# Side-chain edits in a minibinder against an actinomycete oxidoreductase

The target is an oxidoreductase from Actinomycetes, possibly a single domain of it.

Target sequence: MTGRLEGKVAVITGTGRGMARQVALRFAAEGASIVGCDINAEAAEETLAIVRAAGGRMESLHPIDLSNEEDAHQLLEFAVEKFGGIDVLHNSAMQLRLGTVEDSSLAAGNSPSTTH

Starting binder sequence: PLVYKRNKDEEIVEPGFRAVIFIRKQFIQVRVIDIDENSVTVRYADGIIETFRKEEISMIFKIN

Folding the sequences together gives this model.
């Protein structure tokens, strides 16, 4: 298998949501080993099954609540345990940087901070 | 291997590192661009630069 991510380990959060599922599929098709997580265990399990059925390498830790620092530690330790490290991190609905209340001055939503 | 145990020492975080930081309940991928005695300056993926007090960062992992 000769993908652009061959030999890389990608941590993808929020894999129970459709967008992160597609990222997991794409990264796995590019040769990456995937570590997924979601607070919704049933949805995360479905993504795991779909990626593996497509021939991808994936492990998933669920349920994981990233508002909990201990869960965040556990996720990164799991990635090391399963695949030896981390090369890429992809957050579902990712903020490019820390958002604050001021970043949502006109829109209090889940949009990326892209006013520039 | 992860370097988060080594971020207890000021010398394990160096300019040029790619890293994942955990701050305010979020994982954020950054490049470390400068380190002072009490602060770390990072560059986000979109090129924006921000400076944090070291105490604001609860976890840092060096990544490849």
């Amino acid at each position: 298998m000769t993908g652009r991510l061959e030999g890389k380990v990608a941590v993808i959060t929020g894999t129970g949501r459709g967008m992160a599922r597609q990222v997991a599929l794409r990264f796995a098709a590019e040769g990456a080993s995937i570590v997924g997580c979601d607070i919704n265990a049933e949805a995360a399990e479905e993504t795991l099954a779909i990626v593996r059925a497509a021939g991808g390498r994936m492990e998933s830790l669920h349920p994981i609540d990233l508002s909990n620092e201990e869960d965040a530690h556990q996720l990164l330790e799991f990635a090391v345990e399963k695949f030896g490290g981390i090369d890429v991190l992809h957050n579902s609905a990712m903020q490019l940087r820390l958002g604050t209340v001021e970043d949502s001055s006109l829109a209090a939503g889940n949009s990326p901070s892209t006013t520039h | 291997p992860l370097v988060y145990k080594r971020n207890k020492d000021e010398e394990i975080v160096e300019p040029g590192f790619r890293a994942v930081i955990f701050i305010r309940k979020q994982f954020i991928q950054v490049r470390v661009i400068d380190i002072d005695e009490n602060s770390v300056t990072v560059r986000y993926a979109d090129g924006i630069i921000e400076t944090f007090r070291k105490e604001e960062i609860s976890m840092i992992f060096k990544i490849n």

All structures and outcomes described here are model predictions, not experimental results.

## Phe61 to Glu

Binder Phe61, on the last strand, rests against Leu76 of a target helix. When Glu is introduced here, predicted binding declines. No reliable pose emerges, plausibly because a carboxylate is a poor partner for leucine.

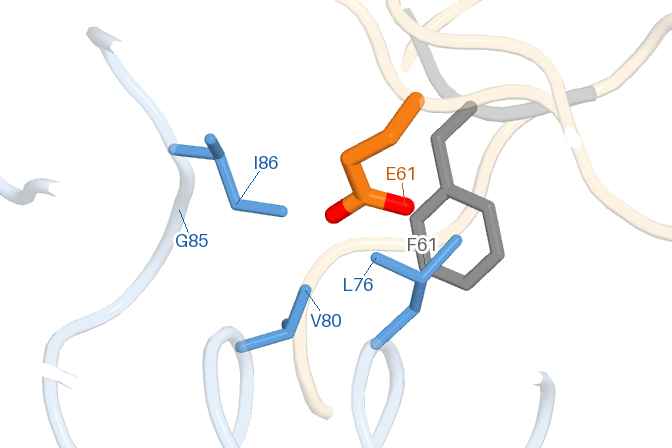
Phe61 to Glu near target Leu76, Val80 and Ile86, with the old side chain gray, the new one orange and target residues blue. Only one of the repeated predictions is pictured each time, with dashes for its possible hydrogen bonds; the text follows the consensus of the predictions, so the two can differ.

## Met59 to Phe and Phe61 to Tyr

Binder Met59 touches target Ala72 and His73, beside Phe61 on target Leu76. Together, the edits are expected to strengthen the complex greatly, and this variant becomes the working design.

Phe59 additionally reaches target Glu69 and Leu76. Tyr61 contacts target His73, Leu76, Val80 and Ile86 and hydrogen-bonds to Glu77. Fuller coverage of the helix probably helps, though neither edit can be credited alone.

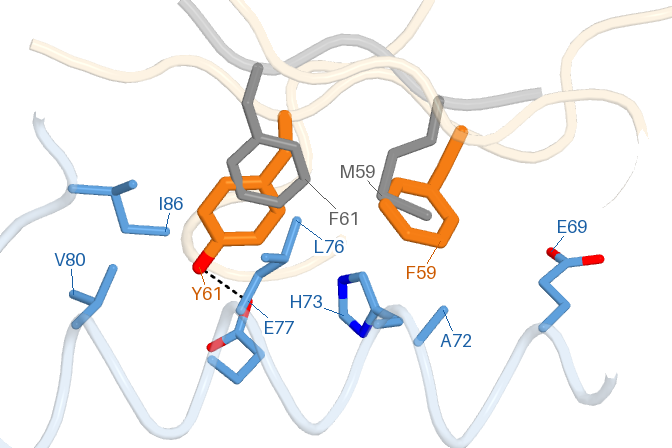
Met59 to Phe and Phe61 to Tyr beside target Ala72, His73, Leu76 and Glu77.

## Gln29 to Tyr and Phe59 to Leu

Binder Gln29, on the third strand, hydrogen-bonds to the backbone of target Leu89, while Phe59 covers the helix. The pair is a large predicted loss for binding. The model cannot place the binder with confidence, and either crowding at 29 or reduced packing at 59 could be responsible.

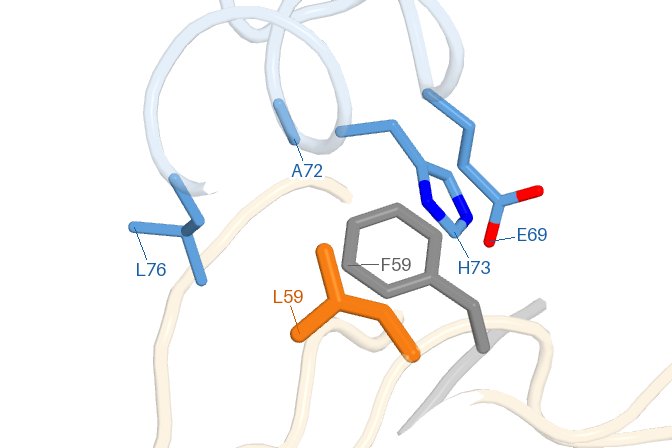
Phe59 to Leu with target Glu69, Ala72, His73 and Leu76.

## Lys25 to Leu

Lys25, in a binder loop, touches target Ser67. If the binder is given Leu here, it will likely bind much worse. Leucine keeps that contact, while binder Asn64 leaves target Ile86 and Asp87. The local contacts do not explain so large a decline.

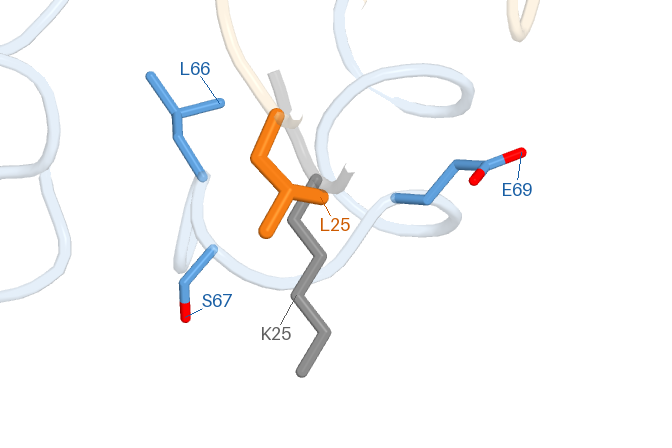
Lys25 to Leu near target Leu66, Ser67 and Glu69.

## Phe27 to Met and Tyr61 to Gln

Binder Phe27, on the third strand, sits among target Thr13, Leu66, Ala72, Leu75, Leu76 and Leu89, and Tyr61 spans the helix. This variant is predicted to bind less strongly.

Met27 retains Ala72, Leu76, Leu89 and a backbone hydrogen bond to target Asn91, while Gln61 touches only Leu76. Both sites lose packing that their rings supplied, so either may contribute.

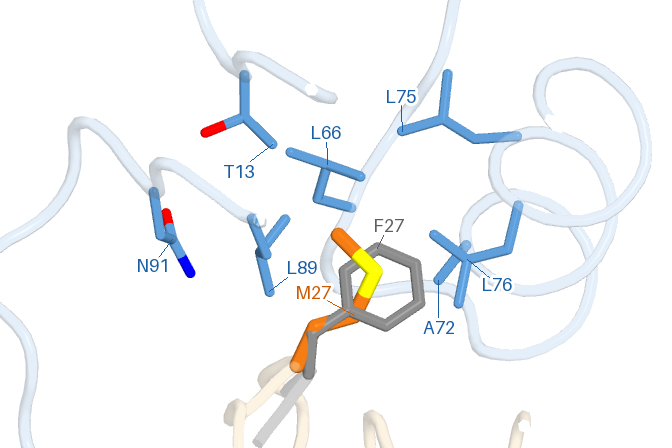
Phe27 to Met among target Thr13, Leu66, Leu75, Leu76 and Leu89.

## Gln29 to Glu and Asp46 to Leu

Binder Gln29 bonds to the target Leu89 backbone, whereas Asp46, in a loop, has no stable partner in the working design. With both edits introduced, predicted binding falls sharply.

The binder moves, Glu29 only grazes Leu89, and Leu46 finds no lasting contact. A negative charge near target Asp87 may be unfavorable, although its effect is not isolated.

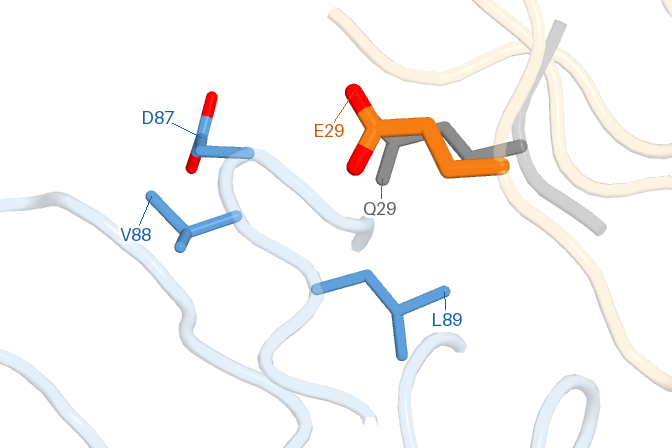
Gln29 to Glu beside target Asp87, Val88 and Leu89.

## Phe22 to Thr

Binder Phe22, on the second strand, lies against target Glu69 and Ala72. Thr is expected to weaken the complex severely. No dependable pose is found, perhaps because the short side chain cannot cover this end of the helix.

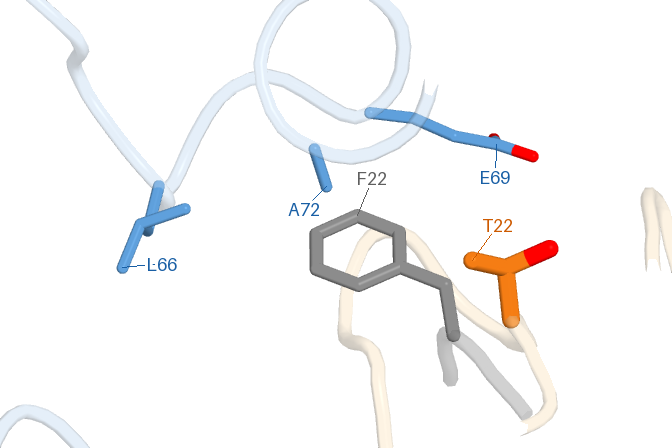
Phe22 to Thr near target Leu66, Glu69 and Ala72.

## Gln26 to Phe

Binder Gln26, on the third strand, touches target Met94. Phe here is a large computed loss for binding. The ring meets target Leu98 instead, and binder Asn64 loses target Ile86. Why this apparently reasonable hydrophobic pairing fares badly is unclear.

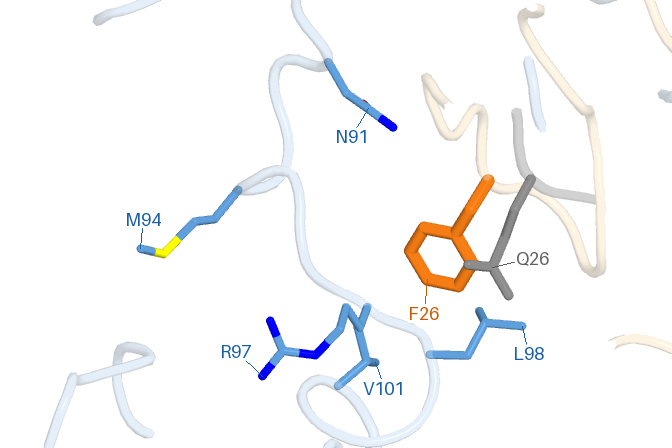
Gln26 to Phe with target Asn91, Met94 and Leu98.

## Tyr44 to Leu

Binder Tyr44, on the fourth strand, leans on target Arg97. Given Leu instead, the binder is expected to bind worse. The pose changes and Leu44 has no consistent partner, suggesting that the ring helps steady this arrangement.

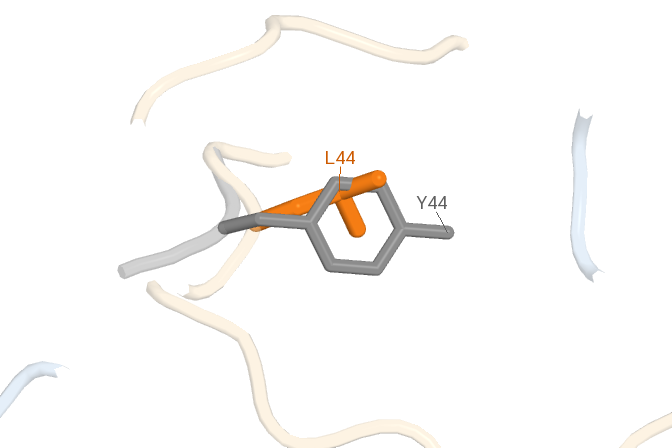
Tyr44 to Leu, with the old binder overlaid on the new pose and no target residue close enough to draw.

## Arg6 to His and Phe22 to Leu

Binder loop residue Arg6 touches target Val80, and Phe22 contacts target Glu69 and Ala72. The doubly edited variant is predicted to bind less strongly.

His6 merely brushes target Glu77, while Leu22 keeps both partners. The shorter reach at 6 or the smaller surface at 22 could account for the decline.

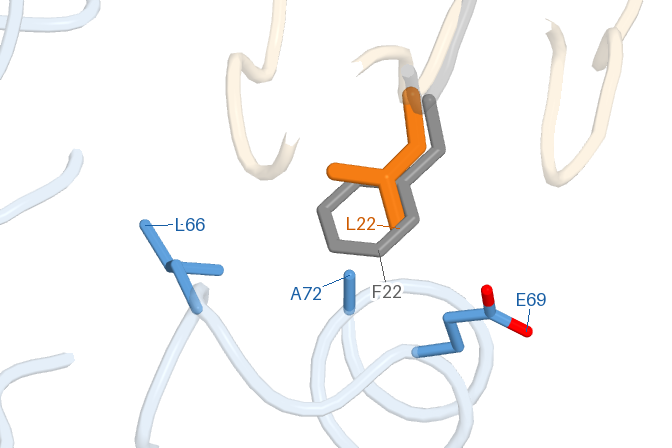
Phe22 to Leu near target Leu66, Glu69 and Ala72, with the old binder overlaid on the new pose.

## Phe59 to Gln

Binder Phe59 covers target Glu69, Ala72, His73 and Leu76. When Gln replaces it, predicted binding declines steeply. The model settles on no trustworthy pose. Since Met and Phe both dock here, the likely difficulty is a polar amide against a partly nonpolar surface.

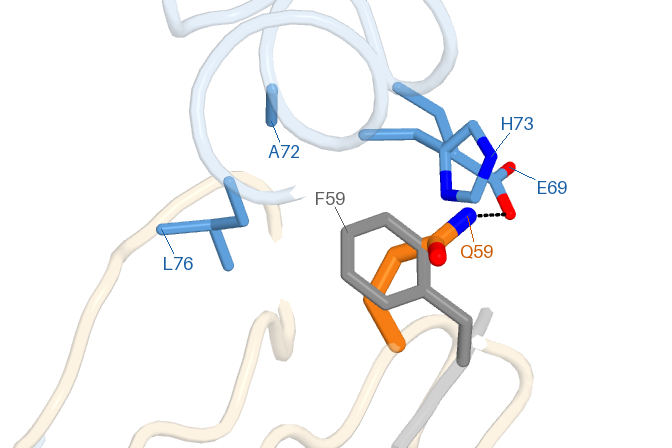
Phe59 to Gln facing target Glu69, Ala72, His73 and Leu76.

## Val20 to Met

Binder Val20, on the second strand, contacts target Leu76 and Leu89. Met is expected to weaken the complex considerably.

Met20 keeps only Leu89, the binder shifts, and its Phe27 loses target Thr13 and Leu75. The longer side chain seems to pry neighboring packing apart.

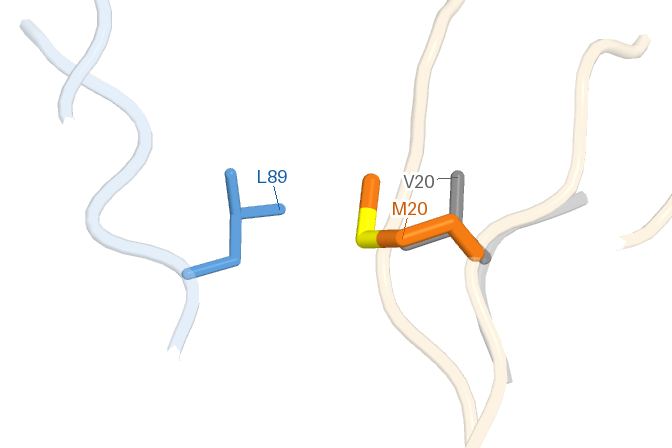
Val20 to Met beside target Leu89, with the old binder overlaid on the new pose.

## Phe22 to Tyr and Phe27 to Arg

Binder Phe22 rests on target Glu69 and Ala72, and Phe27 occupies the leucine-rich patch. The combination is a major predicted loss for binding. No credible pose results. Burying arginine among leucines is the more obvious suspect, but the added hydroxyl cannot be excluded.

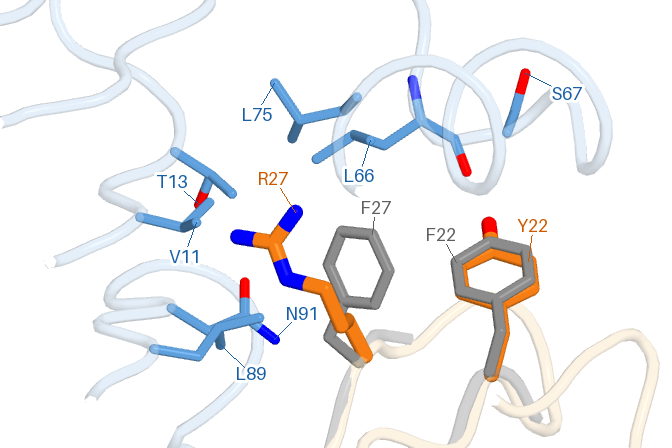
Phe22 to Tyr and Phe27 to Arg near target Thr13, Leu66, Leu75 and Leu89, with the variant overlaid on the earlier pose.

## Gln26 to Met

Binder Gln26 contacts target Met94. If given Met here, the binder will likely bind far worse. Like Phe, Met turns to target Leu98, and binder Tyr61 loses packing against target Glu77. The contacts again offer no clear cause.

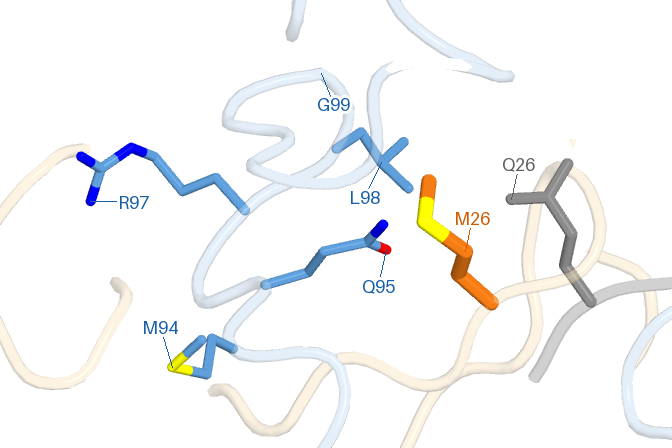
Gln26 to Met with target Met94, Gln95 and Leu98.

## Gln29 to Met

Binder Gln29 hydrogen-bonds to the target Leu89 backbone. The Met variant is predicted to bind more strongly and becomes the working design.

Met29 lies along target Ile86, Asp87, Val88, Leu89 and Ser113, where flexible nonpolar packing apparently outweighs the lost bond. The pose also shifts: binder Leu2 meets target His73, and binder Lys5 and Arg6 form salt bridges with target Glu70 and Glu69, respectively. Binder Arg18 and Asn64 give up hydrogen bonds to the target backbone.

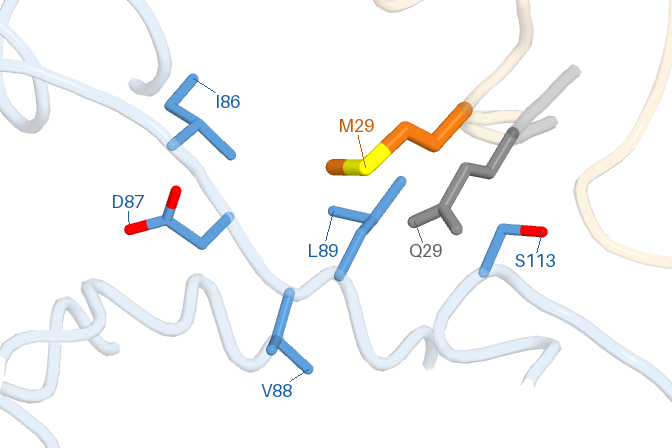
Gln29 to Met along target Ile86, Asp87, Val88, Leu89 and Ser113.

## Arg18 to Glu

Binder Arg18, on the second strand, now only skims target Ile86 and Asp87. When Glu is introduced, predicted binding declines.

Glu18 makes no lasting contact, and the binder moves, losing the Lys5 and Arg6 salt bridges. Repulsion from target Asp87 is a possible cause.

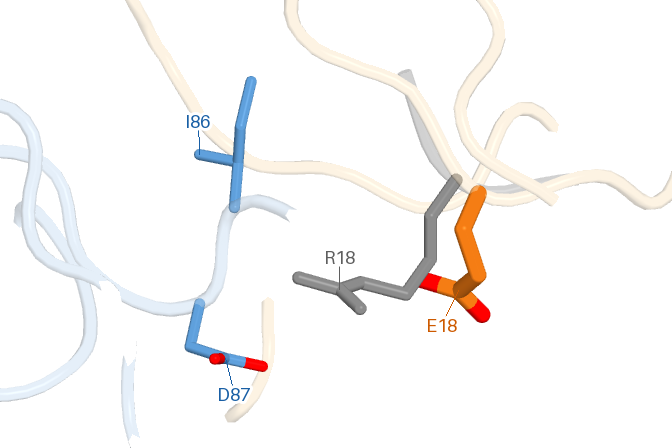
Arg18 to Glu near target Ile86 and Asp87.

## Tyr61 to Ile

Binder Tyr61 contacts target His73, Leu76 and Val80 and hydrogen-bonds to Glu77. Ile is expected to weaken the complex greatly. It reaches only Leu76, in an altered pose. Hydrophobicity alone seems insufficient without the reach and hydroxyl of tyrosine.

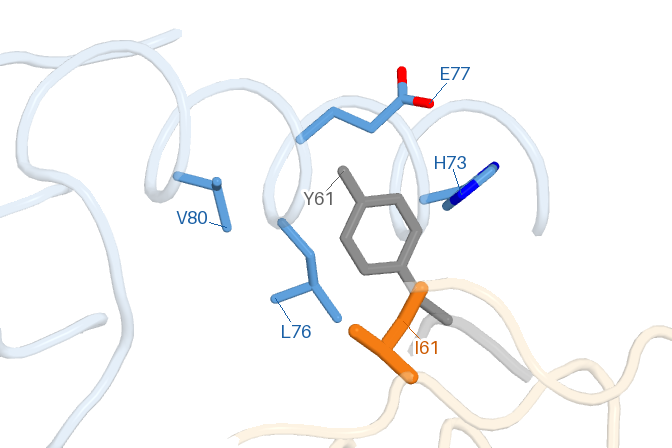
Tyr61 to Ile against target His73, Leu76, Glu77 and Val80.

## Tyr44 to Trp and Ala45 to Val

Binder Tyr44 now lacks a stable partner, and the adjacent loop residue Ala45 grazes target Pro112. These edits are a predicted loss for binding.

Trp44 gains no steady contact, Val45 just brushes target Leu106, and the binder shifts, breaking the Lys5 and Arg6 salt bridges. Added bulk may disturb the pose, though neither edit is isolated.

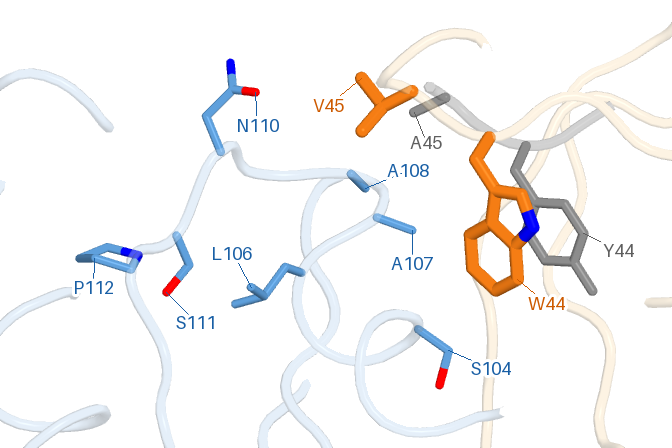
Tyr44 to Trp and Ala45 to Val near target Leu106 and Pro112.

## Gln26 to Tyr

In the current pose, binder Gln26 touches target Gln95. If given Tyr, the binder will likely bind about as well, and the working design retains Gln.

Tyr26 makes only glancing contact with target Asn91, while binder Phe22 gains target Leu66. Phe and Met were tried before the Met29 shift, so the milder result could reflect either the pose or the side chain.

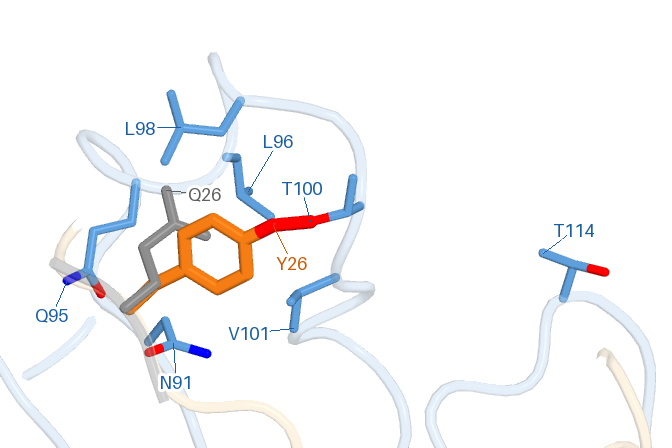
Gln26 to Tyr near target Asn91, Gln95 and Leu96.

## What the target asks of a binder

The best design carries Gln29 to Met, Met59 to Phe and Phe61 to Tyr. It has a confidently modelled interface and is predicted to bind far better than the starting binder.

Final binder sequence: PLVYKRNKDEEIVEPGFRAVIFIRKQFIMVRVIDIDENSVTVRYADGIIETFRKEEISFIYKIN

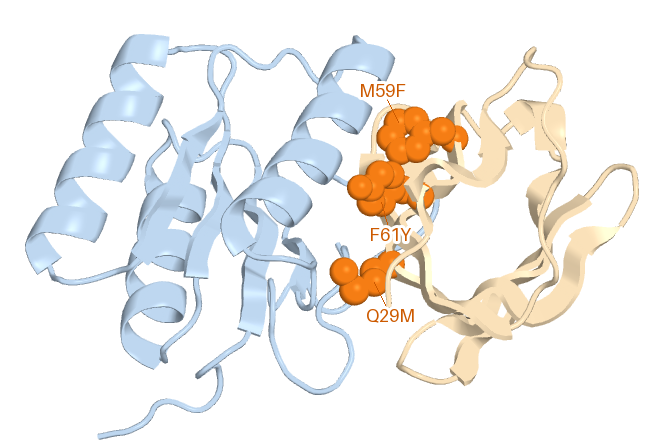
The final complex, with the target pale blue, the binder pale orange and side chains that differ from the start as orange spheres.

The predictions favor aromatic coverage of the target helix from Glu69 to Val80. Binder Phe22 and Phe59 cover the region around target Ala72, and Tyr61 extends along the helix to bond with target Glu77. Binder Phe27 fills the neighboring leucine-rich patch, with a backbone hydrogen bond to target Asn91. Position 20 suits a compact valine, whereas 29 suits a flexible methionine along target Ile86 to Leu89. At the edge, binder Lys5 and Arg6 complement target glutamates, and Lys25 and Gln26 are best retained.

The predictions disfavor shrinking the aromatic side chains, replacing them with polar or charged ones, lengthening position 20, and placing acidic residues near target Asp87. Extra hydrophobicity at the margins, as tried at binder positions 25, 26 and 45, brings no computed gain.